# A helical minibinder against aciniform spidroin

Target, aciniform spidroin from Entelegynae spiders: GSMSSKSPWANPKKANAFMKCLIQKISVSPVFPQQEKEDMESIVETMMSAISGVSTSRGSSEATLQAMNMAFASSMAELVIAEDVNNPDSIAEKTEALSQALKQCFRSTMGTVNRQFITEIKHLMTMFAAEAAQEAAAGDNE

Starting design, a 66-residue minibinder: QSPKEVALNIMVDHMRKRRKKMPKDPKSDKEFRFFSDIQVKVFAEYFGDEEMTEKLRKELRKVFKQ

The two are predicted to dock like this:
């Protein structure tokens, strides 16, 4: 299909180009420490492998592609939050940096920004941060 | 491979790689379990599938014990 549609992974060539773009943007970012860059690149590599596996099997349905979106977004959110538990300014800075890298890569490789995906990953980051803040508060009461 | 299995494998692979880099001390163990539980919650809310959610929980427990 020619539509930008609901899943960015529907076209394997564009998906692969997007992921390579994302690795590049992460690698040159001044916001992420080197270890976090390596961890994010590892998540991207897992995703590229999953895209390859889906494209060669009957797992290429829209439901599968959307499930991949959720899993990727959740993994990125976990990494960003876990590295900066209880540091909301750092989380905000990293979230914005990731959002901008995603927007740039969507624009350059797919021609449009998949705003639903960006909204989902930001939502998950907010959820992870809220859970972490509750855990810290509970620990203070113990 | 079903959509749930593909998502499960991505999440497990991510947490496995995270676990390998974490020291095995009480603080890191607590942190890993905490974020594993959140990953399970996200999966459960997304799919609403108790059987597959329990499968993810079991796989992440295996990762924790590695």
């Amino acid at each position: 299909g020619s539509m930008s549609s609901k899943s960015p992974w529907a076209n394997p060539k564009k998906a692969n180009a997007f992921m390579k773009c994302l690795i590049q943007k992460i690698s040159v970012s001044p916001v992420f420490p080197q270890q976090e860059k390596e961890d994010m690149e590892s998540i991207v590599e897992t995703m590229m492998s999953a895209i390859s596996g889906v494209s060669t099997s009957r797992g290429s349905s829209e439901a599968t592609l959307q499930a991949m979106n959720m899993a990727f977004a959740s993994s990125m959110a976990e990494l960003v939050i876990a590295e900066d538990v209880n540091n909301p300014d750092s989380i905000a800075e990293k979230t914005e940096a990731l959002s901008q890298a995603l927007k740039q890569c969507f624009r350059s490789t797919m021609g449009t920004v998949n705003r639903q995906f960006i909204t989902e990953i930001k939502h998950l980051m907010t959820m992870f941060a809220a859970e972490a803040a509750q855990e810290a508060a509970a620990g203070d009461n113990e | 491979q079903s959509p749930k299995e593909v998502a499960l494998n991505i999440m497990v692979d991510h947490m496995r790689k995270r676990r390998k880099k974490m020291p095995k001390d009480p603080k890191s163990d607590k942190e890993f379990r905490f974020f594993s539980d959140i990953q399970v919650k996200v999966f459960a809310e997304y799919f609403g599938d108790e059987e597959m959610t329990e499968k993810l929980r079991k796989e992440l427990r295996k990762v924790f014990k590695q």

The site was largely helical. Binder helix 1 ran from target V54 and T64, past A67 and A71, to the acidic D39, E78 and E83. Helix 2 lay against target M70, S74 and the stretch from L124 to E135. All structures and outcomes here were computed, and no affinity was measured. Each trial made one or more swaps in the best binder so far, called the reference, and was compared with it.

## Outer contacts of both helices

Trial 1 made I38A in helix 2, where isoleucine had touched target F128 and E131. The bottom line was no change in predicted binding, so the reference stood. Alanine still reached F128, suggesting that the extra bulk against E131 contributed little.

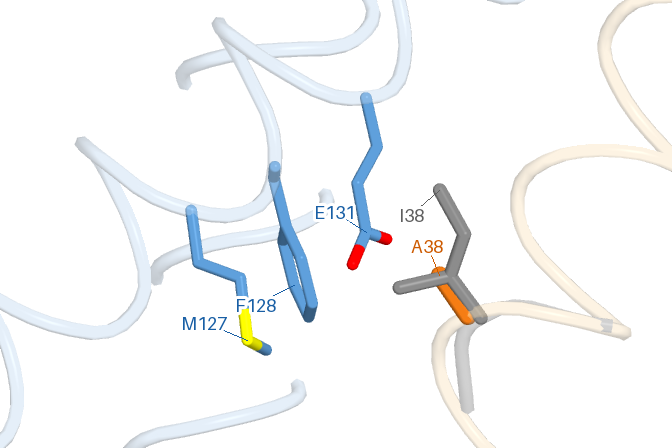
Binder I38A near target M127, F128 and E131, with the old side chain gray, the new one orange and target residues blue. Dashes in these pictures mark polar contacts in a single prediction; only those that persist from model to model count as bonds in the text.

Trial 2 paired I10V with F34L. Binder I10 had rested against target T46, A50, M68 and A71, and F34 against target E131, A132 and E135. The binder was predicted to bind less readily, and the pair was dropped. Valine traded A50 and M68 for target M47, while leucine lost E131. Either smaller side chain might have covered the surface less well.

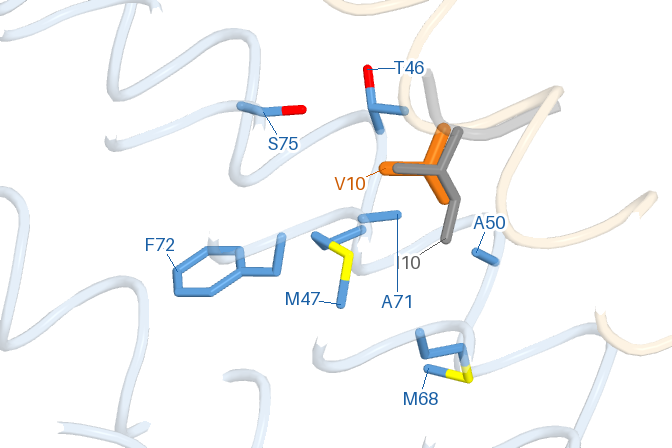
Binder I10V among target T46, M47, A50, M68 and A71.

Trial 3 combined P3L, where proline met target A63 and T64, with E45I, where glutamate only grazed target M127. The predicted binding call was a large loss, and neither was kept. Leucine retained proline's partners and isoleucine settled against M127, but binder K41 lost its salt bridge to target E131, and binder V6 left T64. These shifts did not reveal which swap was responsible.

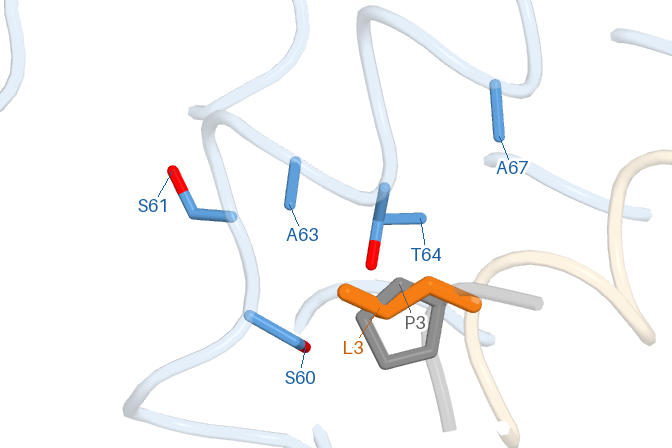
Binder P3L beside target A63, T64 and A67.

## Around target E78 and A82

Trial 4 made H14F in helix 1. Histidine had lain against target I43 and S75, hydrogen-bonding to the S75 backbone and to E78. With this swap, modelled affinity slipped, so histidine stayed. Phenylalanine preserved the packing but could form neither hydrogen bond, the likely cost. Binder R18 also lost its salt bridge to target E83.

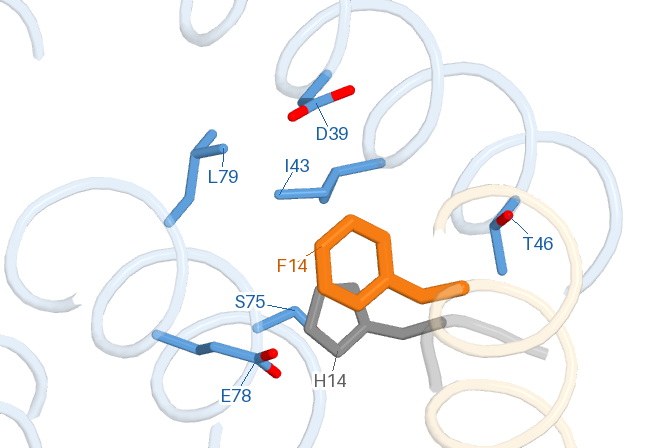
Binder H14F near target I43, S75 and E78.

Trial 5 joined F35M and Q39R in helix 2. Binder F35 had nestled among target E78, I81, A82 and F128, while binder Q39 hydrogen-bonded to target S74. The pair amounted to a large downgrade in predicted binding and was discarded. Methionine touched only E78. Arginine formed a salt bridge with E78, while binder H14 lost its hydrogen bonds. Lost aromatic packing and competition for E78 were both plausible causes.

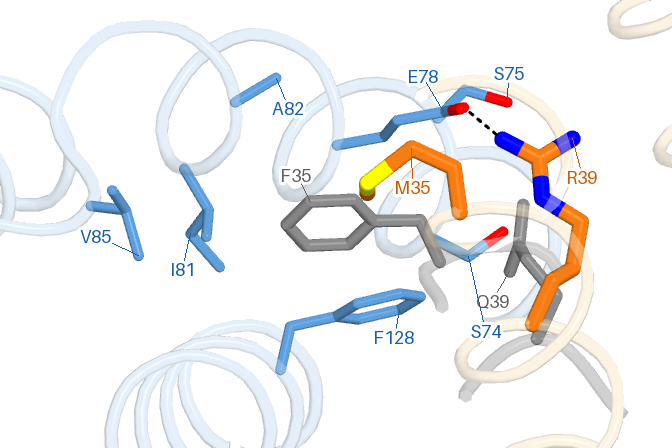
Binder F35M and Q39R near target S74, E78, I81, A82 and F128.

Trial 6 made E31Y at a helix 2 position with no lasting hold on the target. Computed against the reference, binding was flat, and the swap was not adopted. Tyrosine reached V85 in a target loop, a contact perhaps too peripheral to matter.

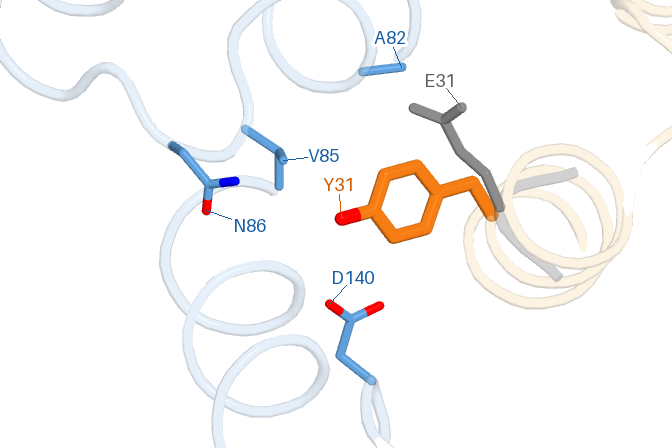
Binder E31Y near target A82, V85 and N86.

## Polar contacts along the interface

Trial 7 made Y46I, replacing a helix 2 tyrosine that leaned on target M70 and hydrogen-bonded to the backbone of target Q66. The bottom line was much poorer predicted binding, so tyrosine stayed. Isoleucine kept M70 but lost Q66, and binder V42 came away from M70. A short, branched side chain probably fitted this surface less well than a flat ring.

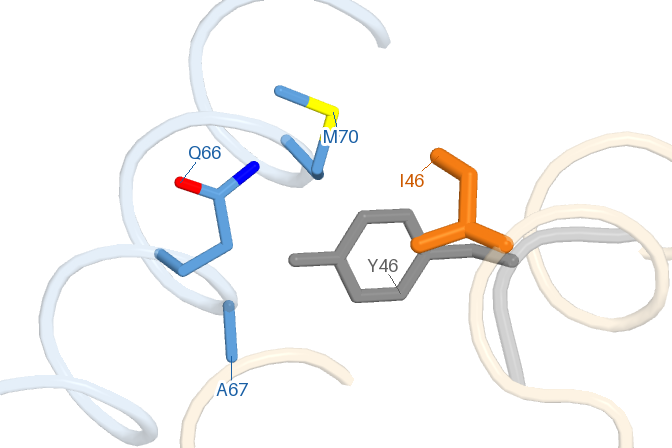
Binder Y46I beside target Q66, A67 and M70.

Trial 8 combined D13N and K17L in helix 1, where both original residues hydrogen-bonded to target T46. This binder was expected to bind less readily and was set aside. Asparagine kept its bond, whereas leucine merely brushed target S42. Losing lysine's bond was a plausible cause, although both swaps also removed a charge and neither was tested alone.

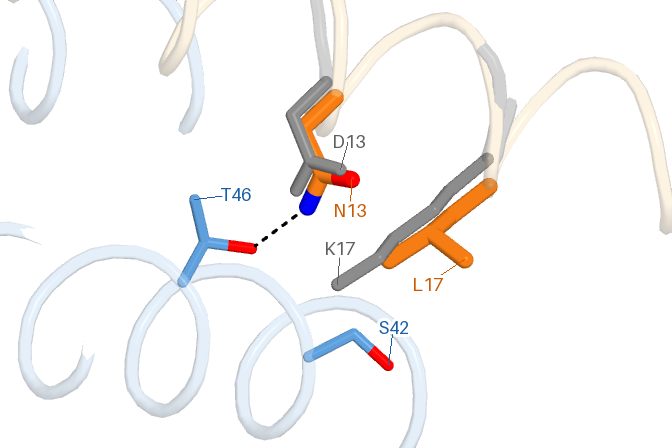
Binder D13N and K17L near target S42 and T46.

Trial 9 made R18A, removing a helix 1 arginine that touched target L79 and formed salt bridges with target E78 and E83. The computed binding call was a loss, so arginine remained. Alanine no longer engaged the target, and binder E31 now sat near the like-charged E83. The acidic patch appeared to need a positive partner.

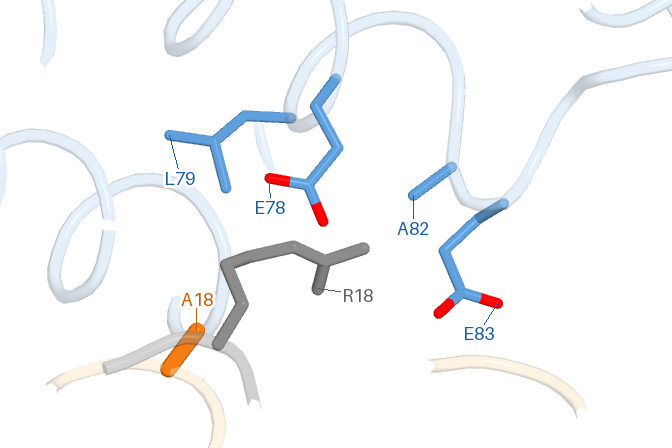
Binder R18A near target E78, L79 and E83.

## The surface of target A67, M70 and A71

Trial 10 made A7I, where a helix 1 alanine faced target A67. Predicted affinity fell sharply, and the swap was rejected. Isoleucine added target A71, but binder V6, I10 and M11 lost target T64, M68 and A71, respectively. The larger side chain probably wedged the helices apart.

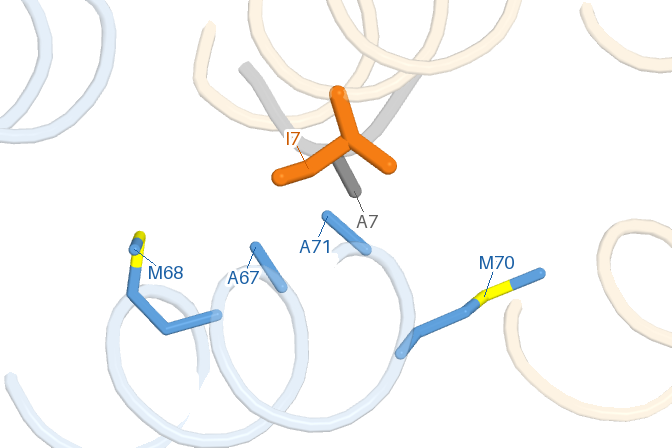
Binder A7I facing target A67, M68, M70 and A71.

Trial 11 made F47I in helix 2, where the ring had covered target A67 and M70. This was a downgrade to modelled binding and was not retained. Isoleucine touched the same residues, but binder P3 and V6 lost target A63 and T64. The ring may have helped seat the start of helix 1.

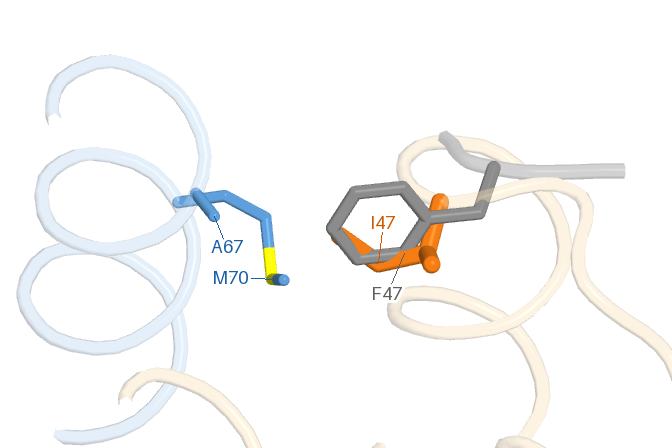
Binder F47I against target A67 and M70.

Trial 12 made F43W at a helix 2 position that had not consistently touched the target. Relative to the reference, the computed effect on binding was strongly negative, so phenylalanine stayed. Tryptophan reached target M70 and A71 and hydrogen-bonded to S74. However, binder M11 lost M70 and A71, and binder H14 lost its backbone bond to target S75. The new contacts apparently displaced more useful ones.

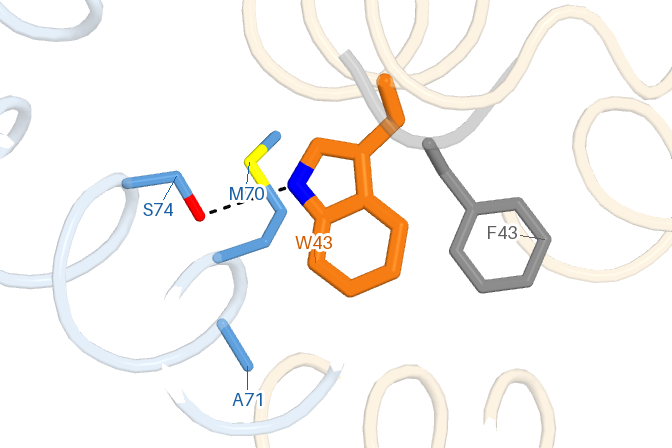
Binder F43W near target M70, A71 and S74.

## From target S74 to E83

Trial 13 made H14L, replacing the histidine bonded to target S75 and E78. The bottom line was far poorer predicted binding, and the reference was unchanged. Leucine touched target I43 and T46 but left S75 altogether. As with phenylalanine, hydrophobic contact seemed unable to replace the hydrogen bonds.

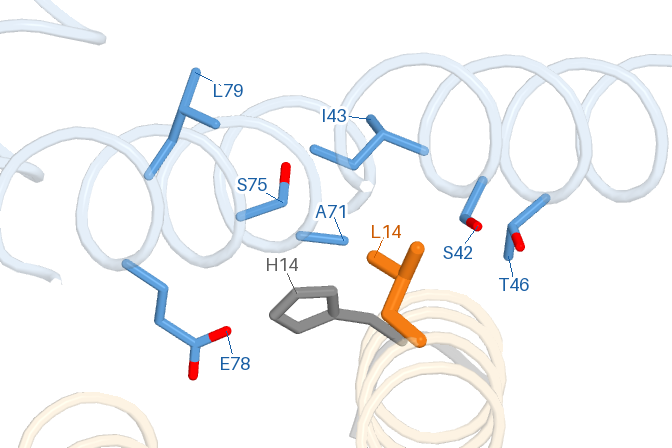
Binder H14L near target I43, T46, S75 and E78.

Trial 14 made E31K, reversing the charge of a residue that had no regular target partner. The binder was now predicted to bind more readily and became the reference. Lysine touched target A82 and hydrogen-bonded to its backbone. A positive charge probably also suited the nearby target E83 better than glutamate had.

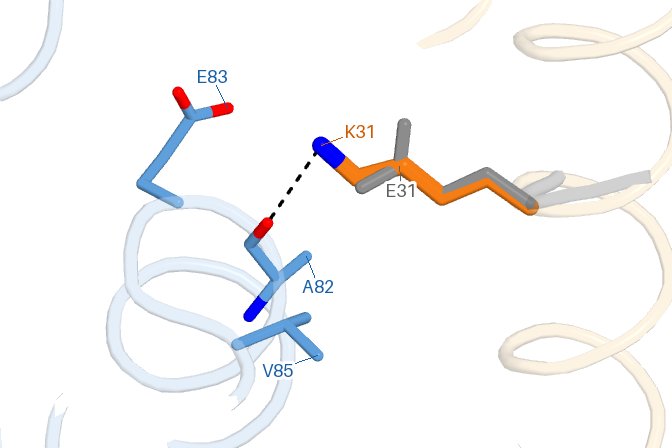
Binder E31K near target A82, E83 and V85.

Trial 15 made H14R, again at the histidine linking target I43, S75 and E78. The predicted binding call was a large loss, so histidine was kept. Arginine held I43 and S75, reached target L79 and formed a salt bridge with E78, while binder R18 lost target D39 and L79. Every replacement for H14 lacked the bond to the S75 backbone, suggesting that histidine's precise geometry mattered more than charge or bulk.

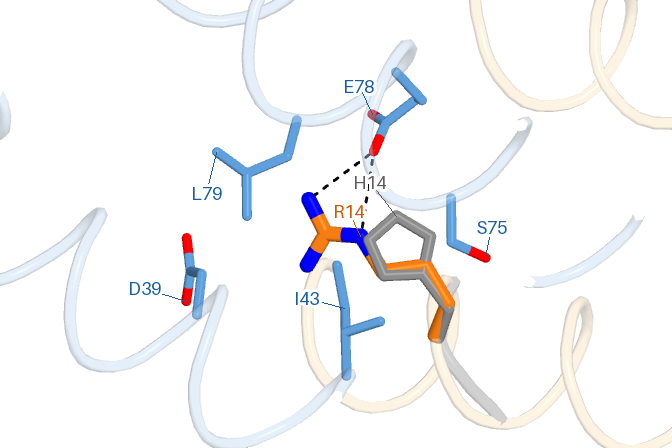
Binder H14R near target D39, I43, S75, E78 and L79.

Trial 16 paired Q39M with Y46H. Binder Q39 had touched and hydrogen-bonded to target S74, while binder Y46 had covered target A67 and M70 and bonded to the Q66 backbone. Modelled affinity climbed, and both swaps entered the reference. Methionine spanned S74 and target F128, and histidine lay against Q66 and M70. Neither original hydrogen bond survived, so better packing may have compensated, but neither swap could be credited alone.

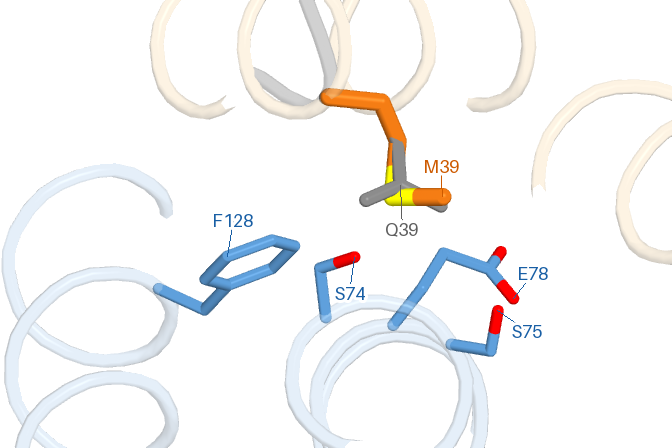
Binder Q39M near target S74, E78 and F128.

## Around target M68 and M70

Trial 17 made V6I, where a helix 1 valine touched target V54 and M68. The swap was neutral for predicted binding and was not carried forward. Isoleucine kept only V54, and binder I10 also lost M68, so those M68 contacts appeared dispensable.

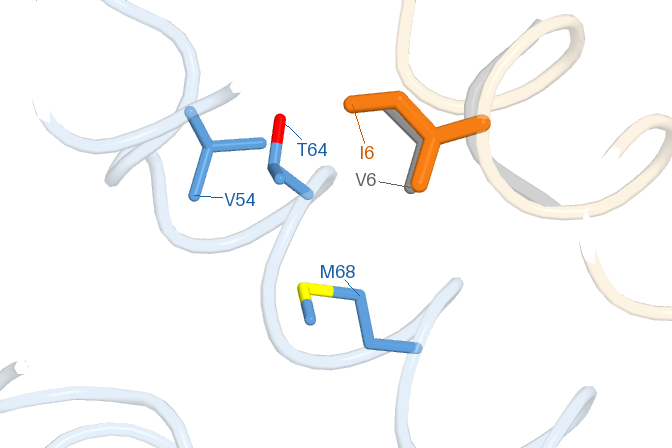
Binder V6I near target V54, T64 and M68.

Trial 18 made I10V alone, shortening a residue that met target T46, M47, A50, M68 and A71. Computed binding was level with the reference, which stood. Valine retained T46, M47 and A71, apparently enough. This pointed to F34L as the likelier liability in trial 2, although the reference had since changed.

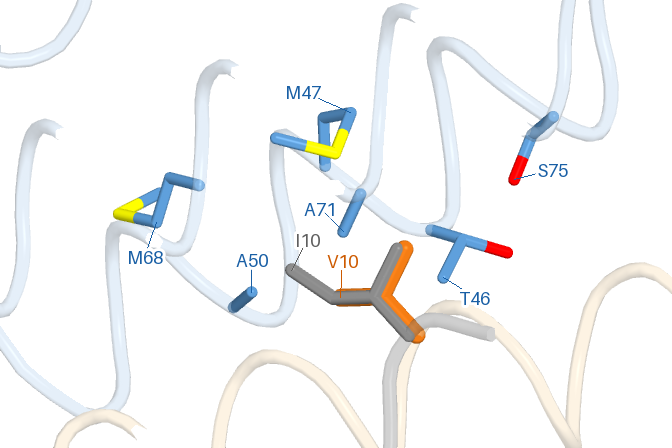
Binder I10V near target T46, M47, A50, M68 and A71.

Trial 19 combined K31E and H46F. Binder K31 had bonded to the backbone of target A82, and H46 had touched target Q66 and M70. The bottom line was unchanged predicted binding, and neither swap was adopted. Glutamate lost A82, while phenylalanine kept histidine's partners and added target A67. The effects may have cancelled, or both may have been small in this background.

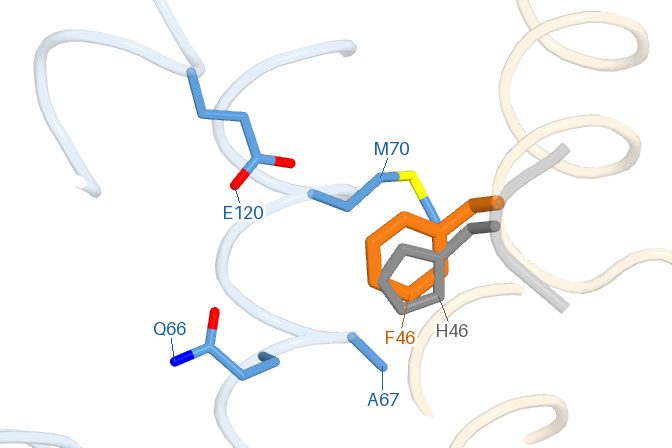
Binder H46F beside target Q66, A67 and M70.

## The whole interface

The best design carried E31K, Q39M and Y46H: QSPKEVALNIMVDHMRKRRKKMPKDPKSDKKFRFFSDIMVKVFAEHFGDEEMTEKLRKELRKVFKQ

It was predicted to bind far better than the starting design, with a confidently modelled interface.

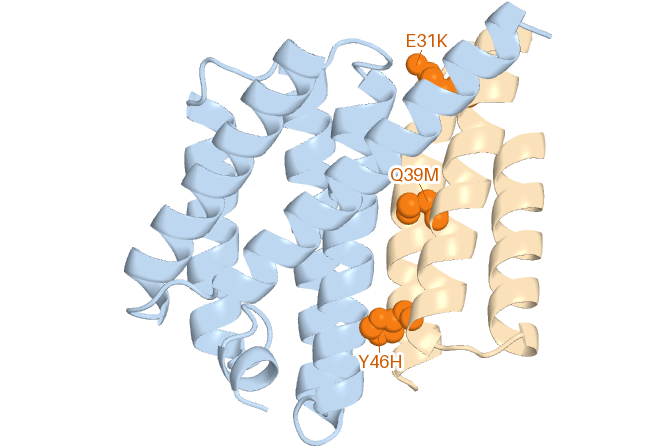
The final complex, with the target pale blue, the binder pale orange and side chains that differ from the start as orange spheres.

On helix 1, the predictions favored a small residue at position 7 against target A67, histidine at 14 for target S75 and E78, and arginine at 18 for the acidic patch. On helix 2, they favored rings at 46 and 47 over target M70, and lysine at 31 beside target A82, though its benefit in the final background was uncertain. Paired swaps gave weaker support to aromatic binder residues at 34 and 35, methionine at 39 against target F128, and D13 and K17 beside target T46.

Binder positions 6, 10 and 38 tolerated the aliphatic replacements tried. The predictions disfavored extra bulk at binder positions 7 and 43, isoleucine in place of the rings at 46 and 47, and new contacts gained at the expense of the network around H14 and R18.